Mutations in a minibinder against a DNA-binding protein

The target is a DNA-binding protein, or one domain of it: MDKRVGERIRAFREKQNLSLADLSERTGLDEAFLSAVESEDRYPSLGPLLKIARALGLRLGTFLDDQVSRDPLIVRVGERDQELAMHQSGSTPASHSYHSLGRGKTDRHMEPFFIEMSPEPEAEKVLSSHEGEEFIVVVSGQVQLVFGREKSILGPGDSTYFNSVVPHNVSAAGDAPASIYAVLYFPE

Starting binder: RDAITEMLYELRDELIDLHADINEERSRHPRAPDYERYGRLYLRLDKIFNAVMEEIARREGKEYKQKI

All structures and binding effects here are computed, and none has been tested by experiment.

1. Problem: Say whether the binder mutation Ile16Thr hurts or helps binding relative to the reference, the best design so far (here, the starting binder). Solution: Neither, by prediction, so Ile16 stays. In helix 1, isoleucine rests against target Leu127, Gly148, Arg149 and Pro167, while threonine reaches only Gly148 and Pro167. A new hydrogen bond from binder Asn50 to target Lys51 may offset the loss.

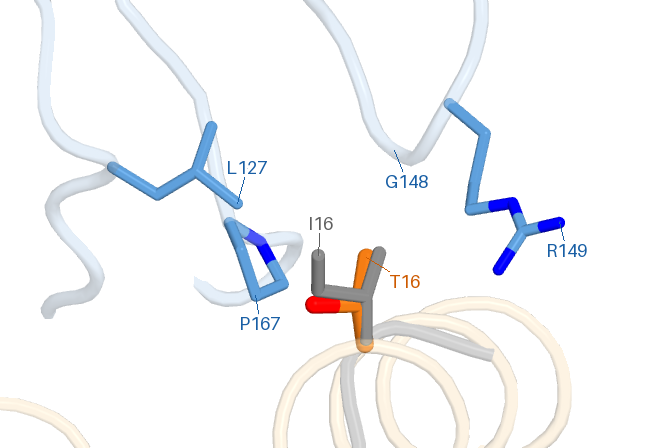
Ile16Thr, with the old side chain gray, the new one orange, and target Leu127, Gly148, Arg149 and Pro167 blue. Only one of the repeated predictions is pictured each time, with dashes for its possible hydrogen bonds; the text counts only contacts that most of the models share.

2. Problem: Is the Asp46Met mutant a stronger or weaker binder than the reference? Solution: It is predicted to be stronger and becomes the reference. This helix 2 position trades a salt bridge with target Lys51 for packing against target Ser129, His130, Glu131 and Val165, and binder Phe49 and Asn50 also engage that serine. A flexible nonpolar chain probably covers this surface better than a short charged one, despite some lost contacts at binder Asn23 and Tyr42.

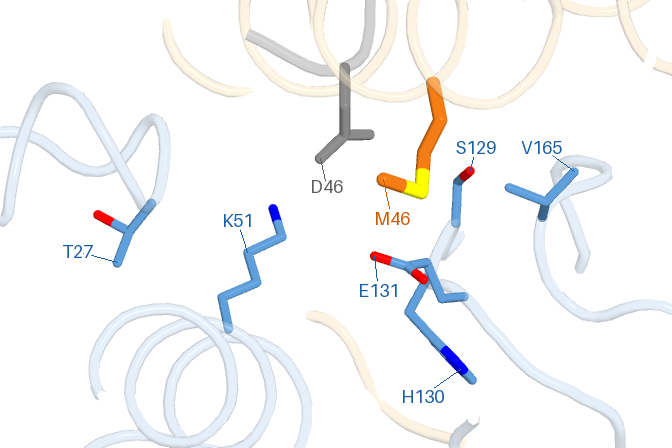
Asp46Met with target Lys51, Ser129, His130, Glu131 and Val165.

3. Problem: Summarise the binding consequence of Arg58Glu. Solution: Predicted binding is reduced. Neither residue makes a lasting target contact from this helix 2 position, yet the binder adopts a different pose. Direct contacts do not explain the cost of reversing the charge.

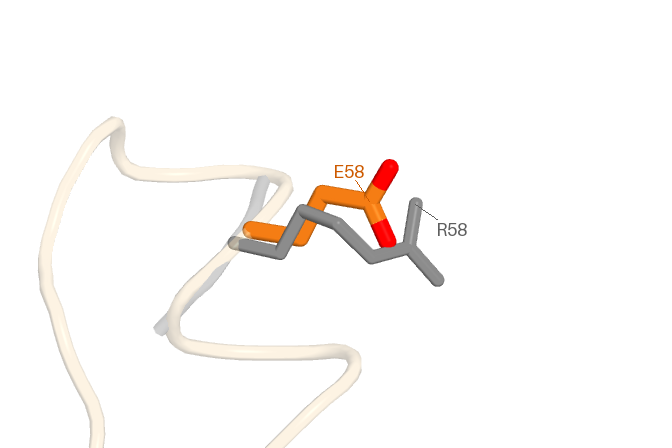
Arg58Glu, with the old binder overlaid on the new pose and no target residue near enough to draw.

4. Problem: Is Arg26His likely to reinforce the interaction? Solution: No, it is expected to undermine it severely. The pose changes, although neither side chain steadily engages the target from helix 1, so the contacts leave the cause open.

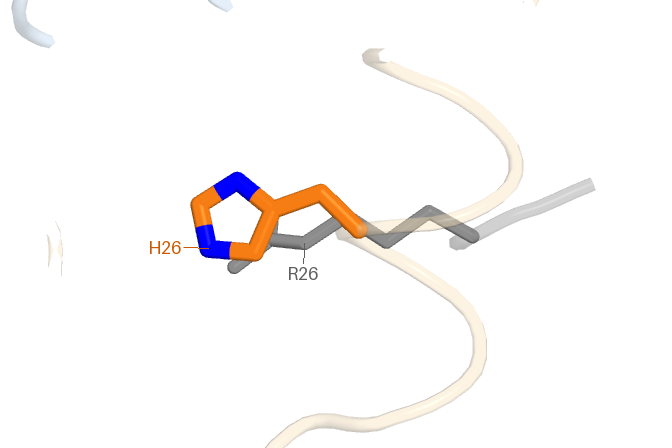
Arg26His, with no target residue near enough to draw.

5. Problem: Label Met53Ile beneficial, detrimental or neutral. Solution: Detrimental, as modelled. In helix 2, methionine grazes target Val126 and Leu127, and isoleucine only Val126. Binder Tyr64 and Gln66 lose hydrogen bonds to the target backbone at Leu127 and Ser129, suggesting that the branched residue unsettles the binder's C-terminal loop.

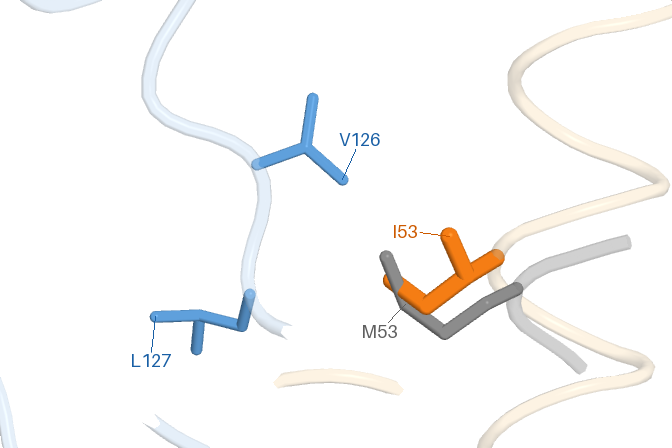
Met53Ile beside target Val126 and Leu127.

6. Problem: Is Tyr42Ile an upgrade, a downgrade or a lateral move? Solution: A large predicted downgrade. Both residues meet target Val165 from helix 2, but the pose shifts. Although helix 1 gains contacts, binder Met46 loses target His130 and Glu131, and binder Phe49 loses target Leu127. Isoleucine's branch next to the backbone may fit poorly here.

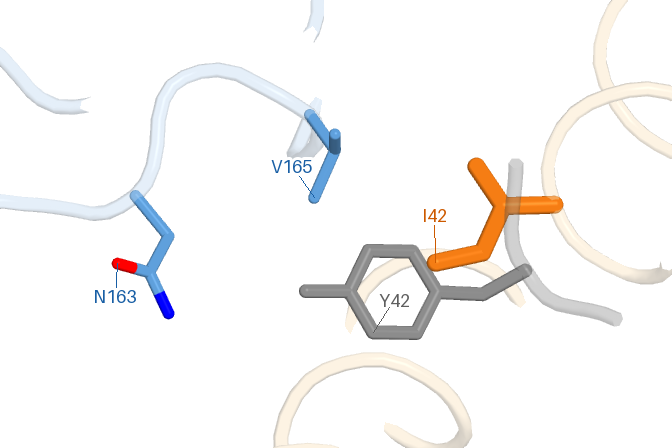
Tyr42Ile beside target Asn163 and Val165.

7. Problem: Does Tyr64Arg hurt or help binding? Solution: It is predicted to hurt greatly. In the binder's terminal loop, tyrosine lies against target Val126 and hydrogen-bonds to the backbone of target Leu127. The mutant cannot be placed reliably, suggesting that the ring and hydroxyl help anchor the loop.

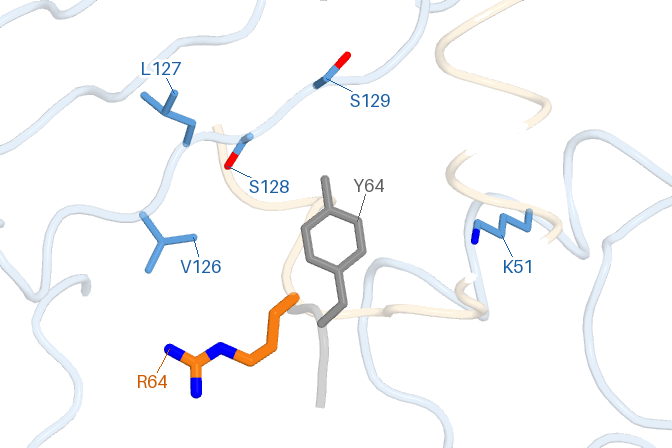
Tyr64Arg with target Lys51, Val126, Leu127, Ser128 and Ser129.

8. Problem: Which describes the Ile68Tyr mutant, stronger or weaker than the reference? Solution: Far weaker, by prediction. The binder's terminal isoleucine nestles among target Leu46, Tyr98, Ile115, Val170 and Leu184, while its backbone hydrogen-bonds to target Tyr98, His130 and His168. Tyrosine yields no dependable pose and may be too bulky for this hydrophobic pocket.

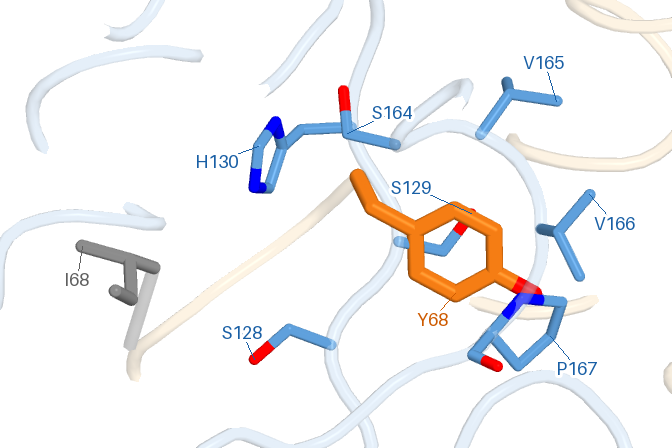
Ile68Tyr overlaid on the earlier pose, with target Ser128 to His130 and Ser164 to Pro167.

9. Problem: Summarise what Gln66Tyr does to binding. Solution: Computed binding is sharply reduced. In the terminal loop, tyrosine adds packing with target Pro48 and Lys51 and a hydrogen bond to that lysine. However, glutamine's hydrogen bonds with target Ser45, Gly47 and Ser129 vanish, as does the bond from binder Ile68 to target His130. That network probably matters more than the extra packing.

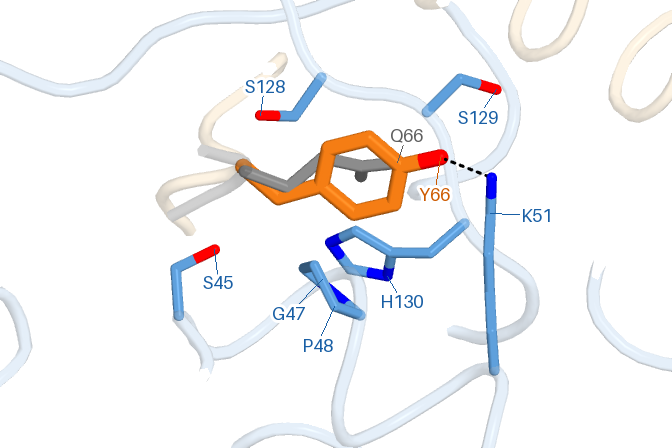
Gln66Tyr with target Ser45, Gly47, Pro48, Lys51 and Ser128 to His130.

10. Problem: Is Phe49Tyr likely to reinforce the interaction? Solution: No, the model has it undermined. From helix 2, phenylalanine presses against target Leu127, Ser129 and Pro167, whereas tyrosine merely brushes Leu127. The pose shifts, and binder Met46 loses target His130 and Glu131. This largely nonpolar patch seems to accommodate a hydroxyl poorly.

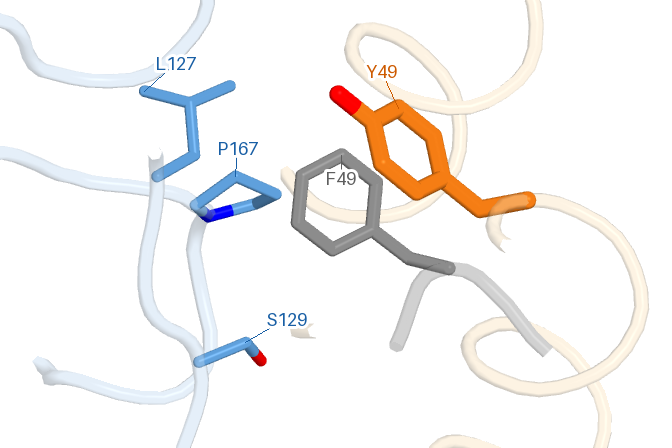
Phe49Tyr with target Leu127, Ser129 and Pro167.

11. Problem: Is Glu63Leu beneficial, detrimental or neutral? Solution: Highly detrimental, by prediction. The loop glutamate touches target Phe33 and forms a salt bridge with target Arg42. With leucine the binder's placement becomes uncertain, plausibly because the charge pair helps position the loop.

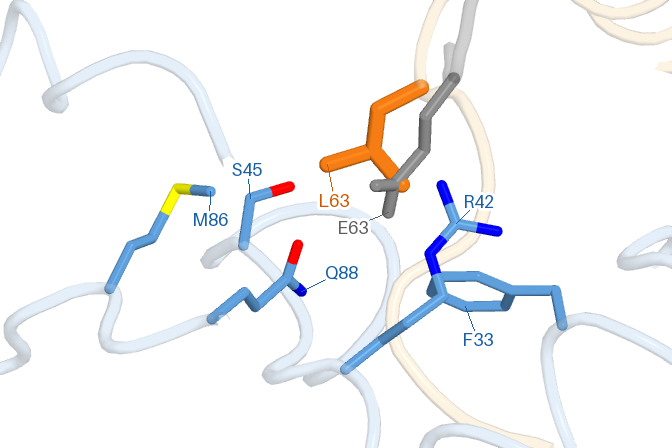
Glu63Leu overlaid on the earlier pose, with target Phe33, Arg42 and Ser45.

12. Problem: Should His19Met count as an upgrade, a downgrade or a lateral move? Solution: A predicted upgrade, and the mutant becomes the reference. In helix 1, histidine contacts target Val165, Val166 and Pro167, while methionine keeps only Pro167. The contacts alone do not explain the gain, though a pliable nonpolar chain may suit this hydrophobic loop better than a polar ring.

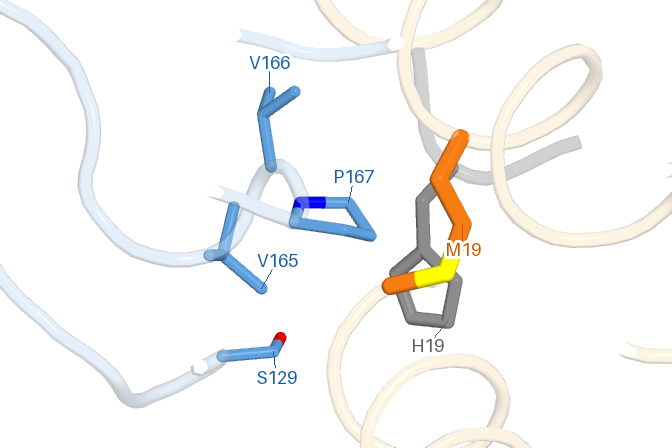
His19Met with target Ser129, Val165, Val166 and Pro167.

13. Problem: Say whether Tyr42Leu hurts or helps binding. Solution: It helps in the model and joins the reference. Leucine preserves the helix 2 contact with target Val165, which binder Met19 now reaches too. Leucine branches farther from the backbone than isoleucine and favors helices, which may explain their opposite outcomes, although isoleucine is tested alongside binder His19.

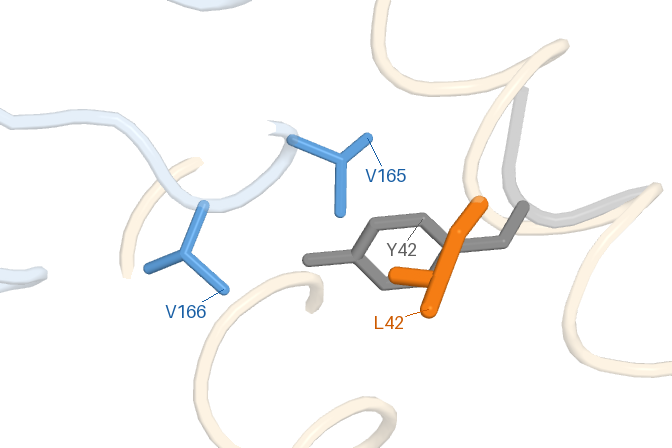
Tyr42Leu beside target Val165 and Val166.

14. Problem: Does Met19Tyr make a stronger or weaker binder? Solution: A much weaker one, as computed. Tyrosine retains methionine's contacts with target Val165 and Pro167, adds Val166, and hydrogen-bonds to target Ser129 and the Val165 backbone. Yet binder Asn23 loses its hydrogen bond to target Asn163. As with histidine, a rigid ring may seat helix 1 less well despite touching more of the target.

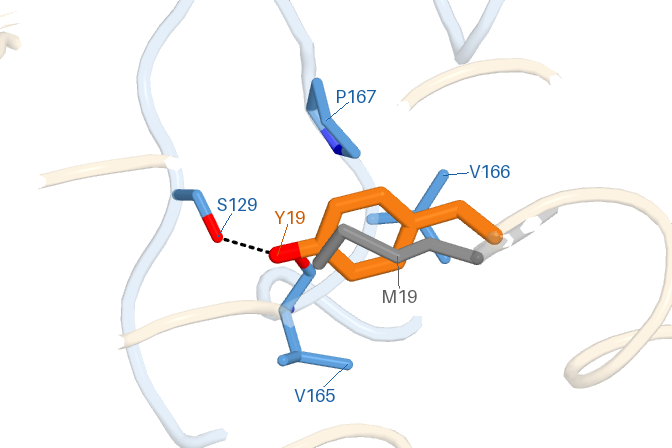
Met19Tyr with target Ser129, Val165, Val166 and Pro167.

15. Problem: What is the binding consequence of Ile68Lys? Solution: Reduced binding is expected. Lysine forfeits the terminal isoleucine's pocket packing and backbone hydrogen bonds, only skimming target Leu184 and Phe186. Binder Phe49 and Lys67 also lose contacts. The cost of burying a charge probably keeps lysine out of the pocket.

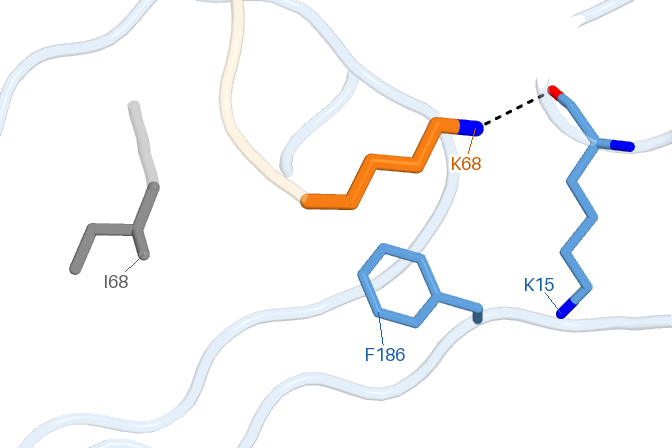
Ile68Lys, with the old binder overlaid on the new pose, beside target Lys15 and Phe186.

16. Problem: Is Lys67Gly likely to reinforce the interaction? Solution: No, it is predicted to leave it about as is, so Lys67 stays. This loop lysine hydrogen-bonds to target Ser95, leans on target His96 and pairs with target Glu120. Glycine keeps only the backbone hydrogen bond to target Ser128, implying that the side chain adds little overall.

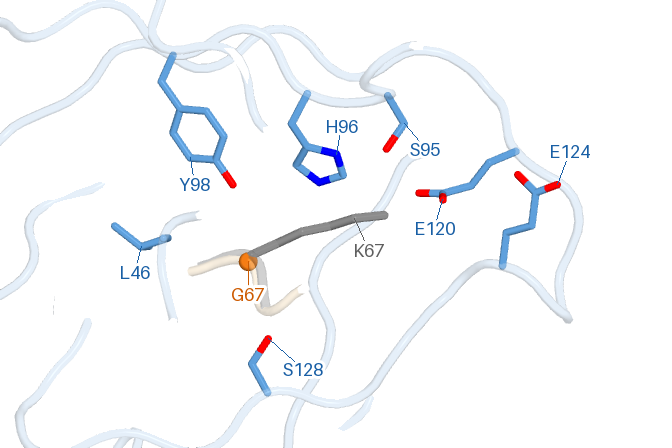
Lys67Gly with target Ser95, His96, Glu120 and Ser128.

17. Problem: Choose a label for Lys67His: beneficial, detrimental or neutral. Solution: Neutral in the model, leaving the reference unchanged. Histidine gives up target Ser95 and Glu120, keeps His96 and Ser128, and hydrogen-bonds to target Tyr98. The salt bridge again appears dispensable, perhaps because water competes for the charges.

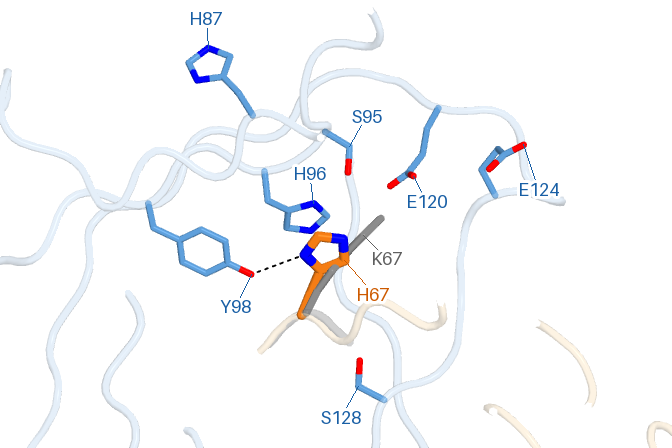
Lys67His with target Ser95, His96, Tyr98, Glu120 and Ser128.

18. Problem: Is Lys67Asn an upgrade, a downgrade or a lateral move? Solution: Essentially a lateral move, by prediction, and it is not kept. Asparagine loses lysine's links to target Ser95 and Glu120, sits against target His96 and Tyr98, and hydrogen-bonds to the latter. The backbone bond to target Ser128 survives in every mutant here and may be what counts.

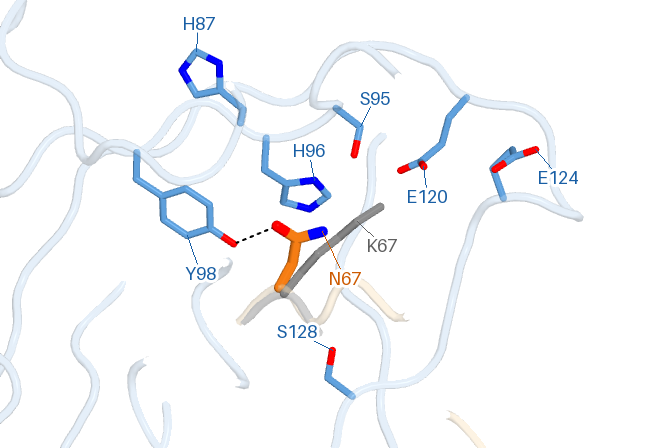
Lys67Asn with target Ser95, His96, Tyr98, Glu120 and Ser128.

The best design combines His19Met, Tyr42Leu and Asp46Met and is predicted to bind far better than the start: RDAITEMLYELRDELIDLMADINEERSRHPRAPDYERYGRLLLRLMKIFNAVMEEIARREGKEYKQKI

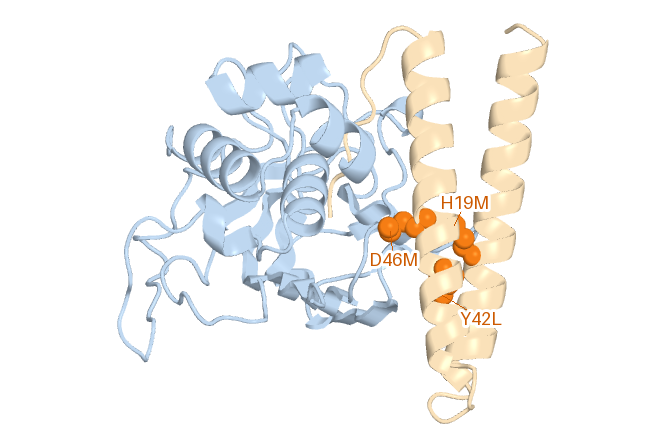
The final complex, with the target pale blue, the binder pale orange and the mutated side chains as orange spheres.

On the binder's helices, the predictions favor nonpolar side chains facing the target loops at Leu127 to Glu131 and Val165 to Pro167: methionine at 19 and 46, leucine at 42 and phenylalanine at 49. In the binder's terminal loop, they favor Glu63 for its salt bridge, Tyr64 and Gln66 for hydrogen bonds to the target backbone, and Ile68 for the hydrophobic pocket. Binder position 67 tolerates varied side chains, and 16 accepts threonine.

The predictions argue against tyrosine at binder positions 19, 49, 66 and 68, isoleucine at 42 and 53, leucine at 63, arginine at 64 and lysine at 68. They also favor retaining binder Arg26 and Arg58, although neither steadily touches the target.